Biochemist: The target is a bacterial HIT domain-containing protein.

Target sequence: MNDTIRRFGHPETLVAETDHWVILLRPDQPTLGSLVLAAKSDAEAFSDLPDAAFADLAVATRGIEAMLRAAVGYAKINYLMLMMVDRHVHYHVIPRYEGERAAAGIAVPDRGWPKAPALGEAVSLDPAGIAALVGLLKGHWPAKG

Starting minibinder: MSFAELLRRIFAGMSDSERLGFYRSFADDSDEQIALTLKHLAKRRGIKDLPPDFVAEVREFARRVRRALEAERRR

Predicted complex (target, then binder):
């Protein structure tokens, strides 16, 4: 696992993984169910990923969207690729909705709705809150067909 | 307090979808992960202590729910 994956709290934040991607719960929740979709590769530029990682992105994004539709019921979903301090290829995955969503007693308003996600307006989770949201999300990850 | 009553209190007010998400996770989660989740949910209900065998009972209950859903799907 690369340093970006570890910085986003692996293994405690781990929700799911595919052959080429790791799906982590973002410890700071700008919206309920916000994730990090991190490549297993050490690549630091998007075009440096192996071809198989691009193909596997279809699997990862379908799983994420099925999971978050069931758990959050978002209106829109945003994928933001922002490699700066966290230098390995990853997306922030931000479910978007008007108002607030709640699960496991954790309520998060989408303060940026209907504009860009307000990444700085996040609810910070403690370890028990992380475990609860990870558990709920894992329970909605689609079974292999 | 019985297992059934404590479980009911911890999950009170949750939708069927939310409960199902937790049960699917619990069926295969580690004891530590189940315990952290239950600690979080119980704290929100004002429940400070969980019985020592509660994690194991919750896992077994979650596995029974999974088996029942599998049986219903085949009908």
């Amino acid at each position: 696992m690369n340093d970006t994956i570890r910085r986003f709290g692996h293994p405690e934040t781990l929700v799911a993984e595919t052959d080429h991607w790791v799906i982590l719960l973002r410890p700071d929740q700008p919206t309920l169910g916000s994730l990090v979709l991190a490549a297993k590769s050490d690549a630091e530029a998007f075009s440096d990923l192996p071809d198989a990682a691009f193909a596997d992105l279809a699997v990862a994004t379908r799983g994420i969207e099925a999971m978050l539709r069931a758990a959050v019921g978002y209106a829109k979903i945003n994928y933001l690729m922002l490699m700066m301090v966290d230098r390995h290829v990853h997306y922030h995955v931000i479910p978007r909705y008007e108002g607030e969503r709640a699960a496991a007693g954790i309520a998060v308003p989408d303060r940026g709705w209907p504009k860009a996600p307000a990444l700085g307006e996040a609810v910070s989770l403690d370890p028990a809150g992380i475990a609860a949201l990870v558990g709920l999300l894992k329970g909605h990850w689609p079974a292999k067909g | 307090m019985s297992f059934a009553e404590l479980l009911r209190r911890i999950f009170a007010g949750m939708s069927d979808s939310e409960r199902l998400g937790f049960y699917r996770s619990f069926a295969d989660d580690s004891d530590e992960q189940i315990a952290l989740t239950l600690k979080h949910l119980a704290k929100r209900r004002g429940i400070k202590d969980l019985p020592p065998d509660f994690v194991a009972e919750v896992r077994e209950f979650a596995r029974r729910v999974r088996r029942a859903l599998e049986a219903e799907r085949r009908r």

None of these binders has been made or tested, so every structure and outcome is a prediction.

The first mutant is R24N/S25L, in binder helix 2. R24 rests against target G139, while S25 sits on target G135 and hydrogen-bonds to its backbone. Would the complex be more or less stable?

Structural biologist: Far less stable, by prediction, with no reliable binding mode. Leucine may be too bulky so close to the target helix, though either substitution could be responsible. The starting design remains the parent.

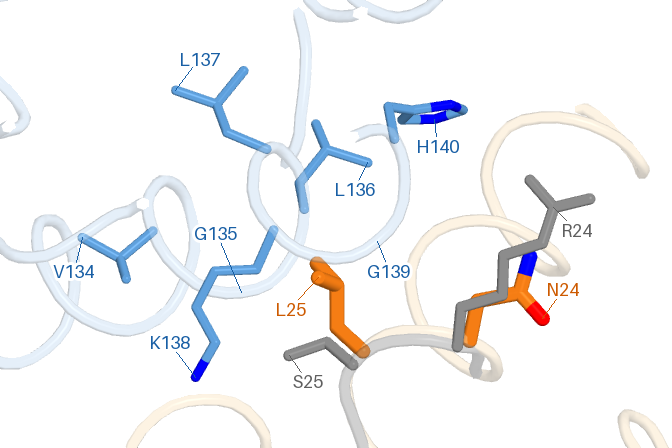
R24N/S25L is overlaid on the parent's pose near target G135 and G139, with old side chains gray, new ones orange and target residues blue. In every panel, a dashed line is a polar contact in that particular model; the description keeps to bonds found in a majority of the models.

Biochemist: L36I/T37I/H40Y changes helix 3. L36 touches target A131, and T37 bonds to that residue's backbone and touches target A132. H40 bonds to the target's A104 backbone and contacts its I106, A128, G129 and A132. True or false: this mutant binds less well than the parent.

Structural biologist: False; it is predicted to bind better and becomes the parent. I36 only grazes the target, I37 covers target A131 and A132, and Y40 keeps histidine's contacts except target I106. Isoleucine at 37 plausibly suits the nonpolar alanines, but its contribution isn't isolated.

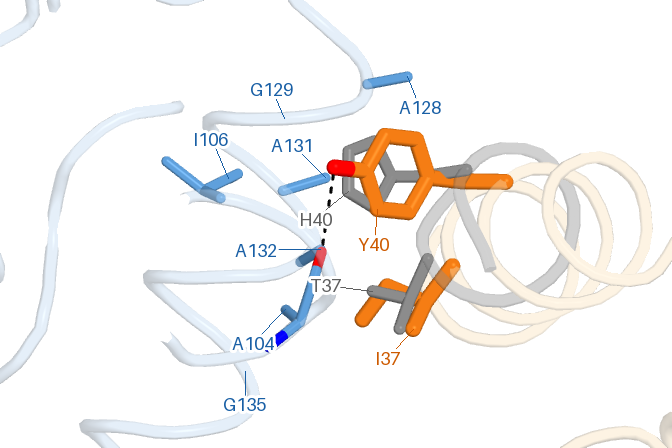
H40Y and T37I are shown with target A104, A128, A131 and A132.

Biochemist: Is E18H/V55A likely to hurt the interaction? E18, in helix 2, lies against target A103 and L136 and hydrogen-bonds to the target's A104 backbone. V55, in helix 4, makes no lasting contact.

Structural biologist: Yes, it is predicted to hurt badly, and no convincing complex emerges. Histidine may be unable to reproduce glutamate's backbone bond, although V55A could also disturb the binder's fold.

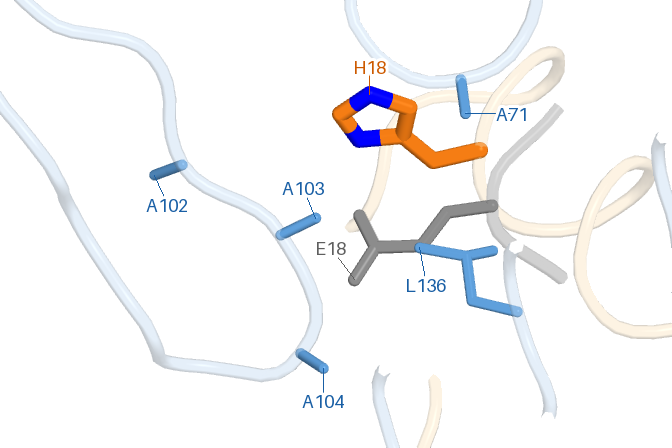
E18H is overlaid on the parent's pose beside target A103, A104 and L136.

Biochemist: In Y23L/R44A, helix 2's Y23 has no steady target partner, while helix 3's R44 touches target G105 and bonds to its backbone. Would the complex gain or lose stability?

Structural biologist: It is modelled as about equally stable, so the parent stays. Neither new residue holds the target, but binder S17 gains a hydrogen bond to target H140, and binder F22 reaches target A104. The arginine seems dispensable here.

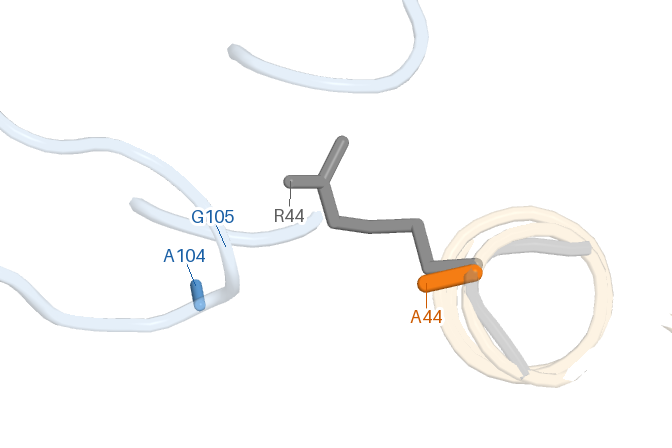
R44A is shown beside target A104 and G105.

Biochemist: E18H/R44A replaces the residues bonding to target A104 and G105. True or false: binding falls below the parent's.

Structural biologist: True, predicted binding is far poorer, with no dependable placement. Since R44A is tolerated alongside Y23L and both E18H mutants fare badly, losing the glutamate is the likely cause.

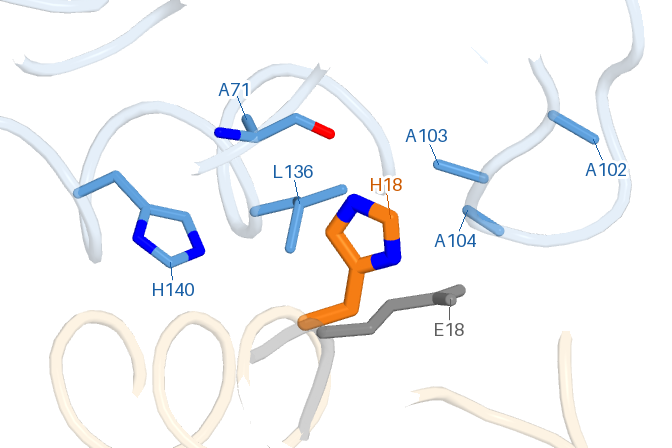
E18H is superimposed on the parent's pose near target A103, A104 and L136.

Biochemist: Would G21P/I37V/Y40F hurt? G21, in helix 2, skims the target around G135 and G139. I37 covers target A131 and A132, and Y40 bonds to target A104.

Structural biologist: Yes, severely, in a prediction that leaves the binder's position uncertain. Proline may distort helix 2, valine offers less surface, and phenylalanine lacks the hydrogen-bonding hydroxyl. These effects can't be separated.

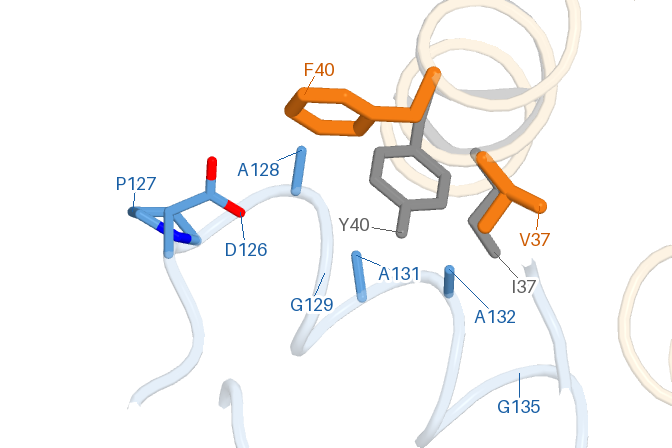
Y40F and I37V are overlaid on the parent's pose near target A128, A131 and A132.

Biochemist: I37M/Y40S changes the same helix 3 pair, both touching target A132. More stable or less?

Structural biologist: Much less stable, as computed, and without a trustworthy arrangement. Serine probably can't fill the ring's space, and flexible methionine may add to the cost.

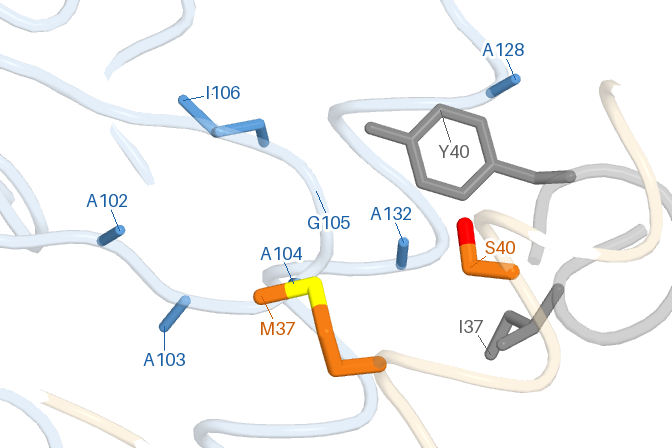
Y40S and I37M appear with target A104, I106, A128 and A132.

Biochemist: S17T/F22V/R24T lies in helix 2. S17 hydrogen-bonds to target A70 and H140, F22 contacts target A132 and L136, and R24 meets target G139. True or false: the mutant no longer binds as well.

Structural biologist: True, it is expected to bind far less well, and its contacts are unresolved. All the new residues are beta-branched, which could weaken the helix, and valine lacks phenylalanine's reach.

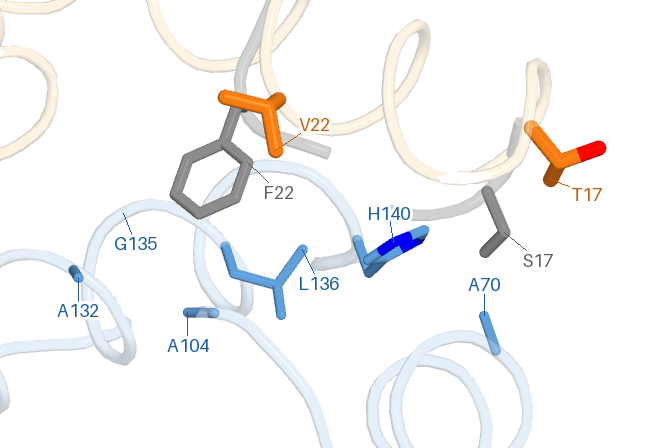
F22V and S17T are laid onto the parent's pose near target A70, A132, L136 and H140.

Biochemist: Is E18W/S25W likely to do harm? E18 and S25 bond to the backbone at target A104 and G135, respectively.

Structural biologist: Yes, great harm is predicted, with no clear docking position. Tryptophans probably crowd sites where smaller polar groups approach the backbone.

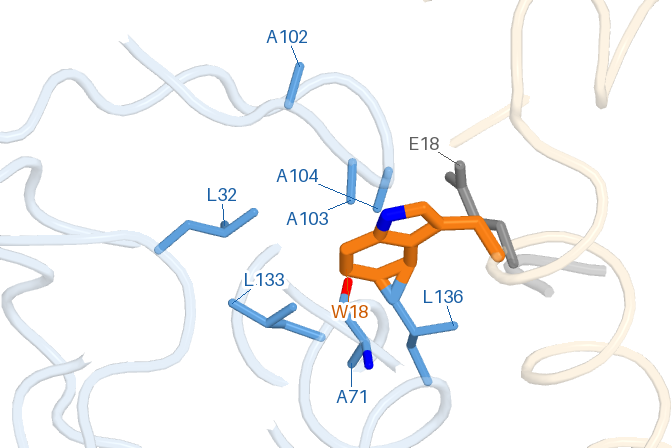
E18W is shown among target A71, A103, A104 and L136.

Biochemist: With F22L/I36F, would the complex be more or less stable? F22 leans on target A132 and L136, while I36 brushes target A128 and A131.

Structural biologist: Less stable, according to the prediction. F36 now lies against target P127, A128 and A131, but L22 keeps only target L136, and binder S25 loses its bond to target G135. Added contact on helix 3 may come at the expense of seating helix 2.

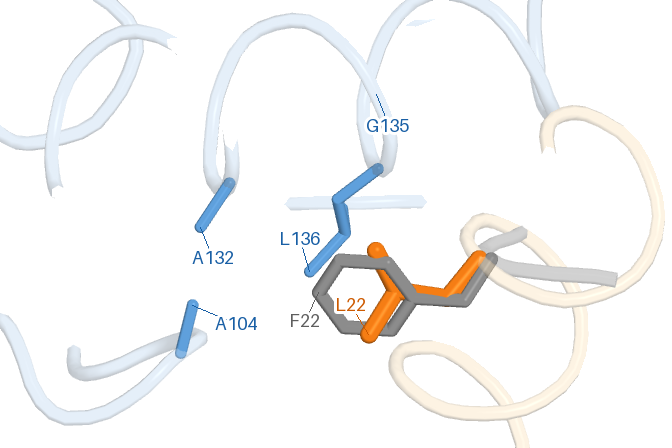
F22L appears beside target A132 and L136.

Biochemist: Q33T/Y40H alters helix 3, where Q33 grazes target K138 and Y40 bridges target A104 and the helix around target A128. True or false: binding weakens.

Structural biologist: False; predicted binding is about as good, and the parent stays. T33 makes no persistent contact, while H40 keeps the bond to target A104 and touches target A128 and A132. Either ring seems to serve, hinting that the earlier gain owes something to the isoleucines.

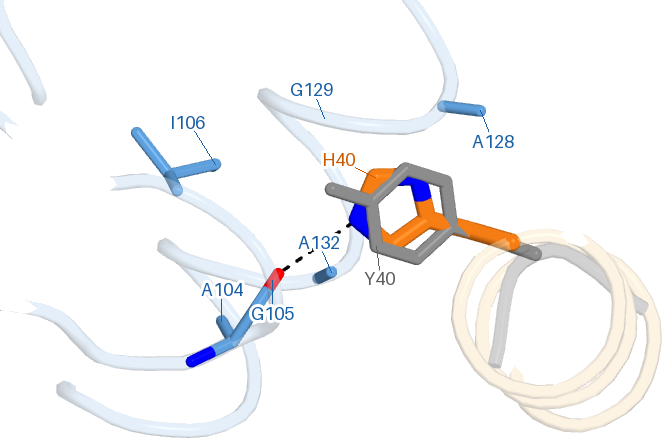
Y40H is shown with target A104, A128 and A132.

Biochemist: Does D29M/A68E hurt? D29, in a binder loop, forms a salt bridge with target K138. A68, in helix 4, has no regular target contact.

Structural biologist: No, it is predicted to help, and this becomes the parent. M29 lightly touches target G135 and K138, E68 stays off the interface, and binder F22 regains target A104. Exposed salt bridges often contribute little, but these contacts don't clearly explain the gain.

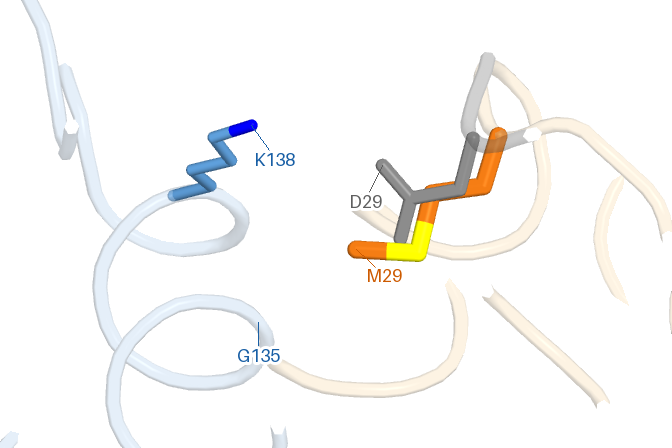
D29M is shown near target G135 and K138.

Biochemist: How would F22Y/F61D affect the complex's stability? F22 now contacts target A104, A132 and L136, while F61, in helix 4, doesn't steadily engage the target.

Structural biologist: The modelled complex is more stable, and both substitutions carry forward. Y22 retains only target L136, and D61 has no target partner. Binder S17 and S25 gain hydrogen bonds to target H140 and G139, respectively, and binder Y40 settles against target A104. The binder may sit more favorably, though neither substitution can take sole credit.

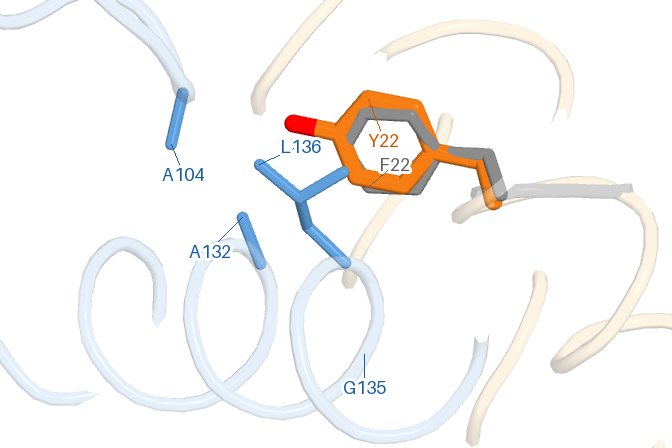
F22Y appears with target A104, A132 and L136.

Biochemist: Y22F/M29D/Y40H restores starting residues. Y22 touches target L136, M29 skims target G135, and Y40 contacts target A104, A128, G129 and A132. True or false: this binds less well than the parent.

Structural biologist: True, predicted binding is weaker. The salt bridge and F22's wider contacts return, and H40 still bonds to target A104, but the serines' new hydrogen bonds disappear. Binder D61 and E68 remain, so they apparently can't sustain the gains alone.

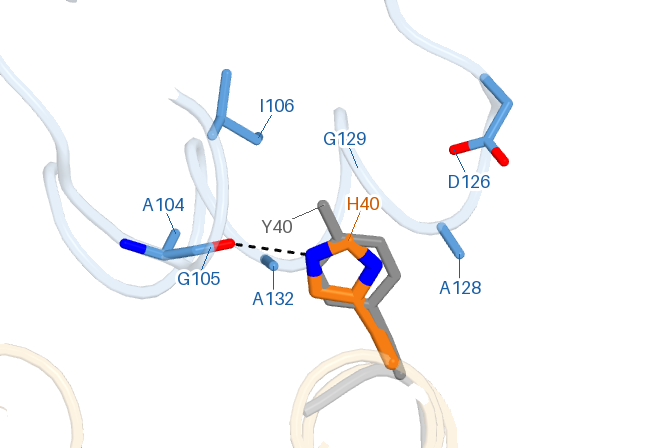
Y40H is shown among target A104, A128, G129 and A132.

Biochemist: Is E18M/S25L likely to hurt? E18 bonds to the backbone of target A104, and S25 to that of target G135 and G139.

Structural biologist: Yes, the expected loss is large, leaving no well-defined complex. Neither nonpolar replacement can make those bonds, a plausible reason that fits the earlier mutants here.

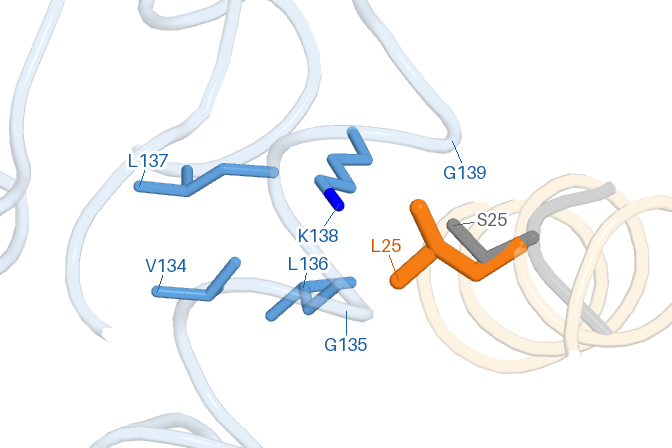
S25L is overlaid on the parent's pose near target G135 and G139.

Biochemist: E18N/Y40V replaces both side chains that bond to target A104. Would the complex be more or less stable?

Structural biologist: Far less stable in the prediction, with no credible binding geometry. Asparagine is polar but may be too short, and valine offers neither a ring nor a side-chain hydrogen bond.

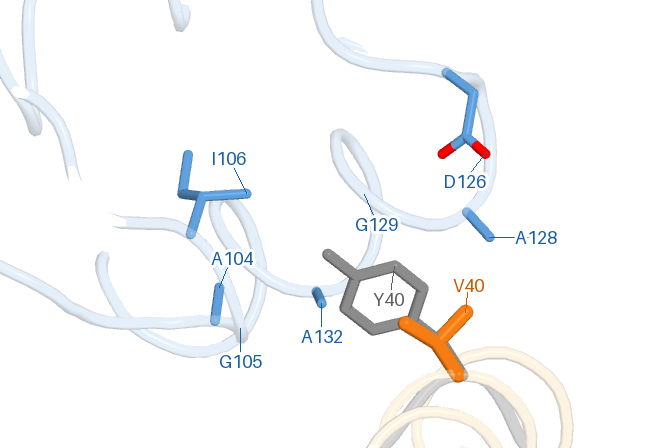
Y40V is laid onto the parent's pose near target A104, A128 and A132.

Biochemist: Which design is best overall?

Structural biologist: The one carrying F22Y/D29M/L36I/T37I/H40Y/F61D/A68E. It is predicted to be far better than the start, with a confidently modelled interface.

Final sequence: MSFAELLRRIFAGMSDSERLGYYRSFADMSDEQIAIILKYLAKRRGIKDLPPDFVAEVREDARRVRRELEAERRR

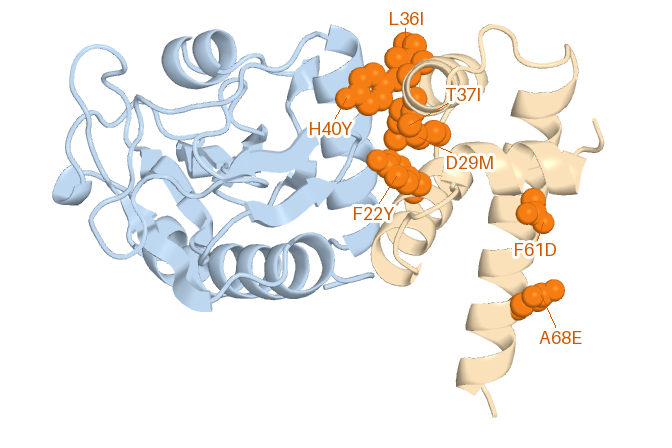
The final complex shows the target in pale blue and the binder in pale orange, with side chains that differ from the start as orange spheres.

Biochemist: What does this target want from a binder?

Structural biologist: Its site is rich in alanine and glycine, and the predictions favor side chains that reach the exposed backbone. On binder helix 2, that means glutamate at 18 for target A104, serine at 25 for target G135 and G139, and serine at 17 for target A70 and H140, plus an aromatic ring at 22 against target L136. On helix 3, they favor isoleucine at 37 over target A131 and A132, and a hydrogen-bonding ring, tyrosine or histidine, at 40. The binder's R44 and its salt bridge to target K138 appear optional.

Because the substitutions come in groups, these preferences are inferences. The predictions argue against replacing binder E18, putting bulk at 25, removing the rings at 22 or 40, and introducing proline or several beta-branched residues into helix 2.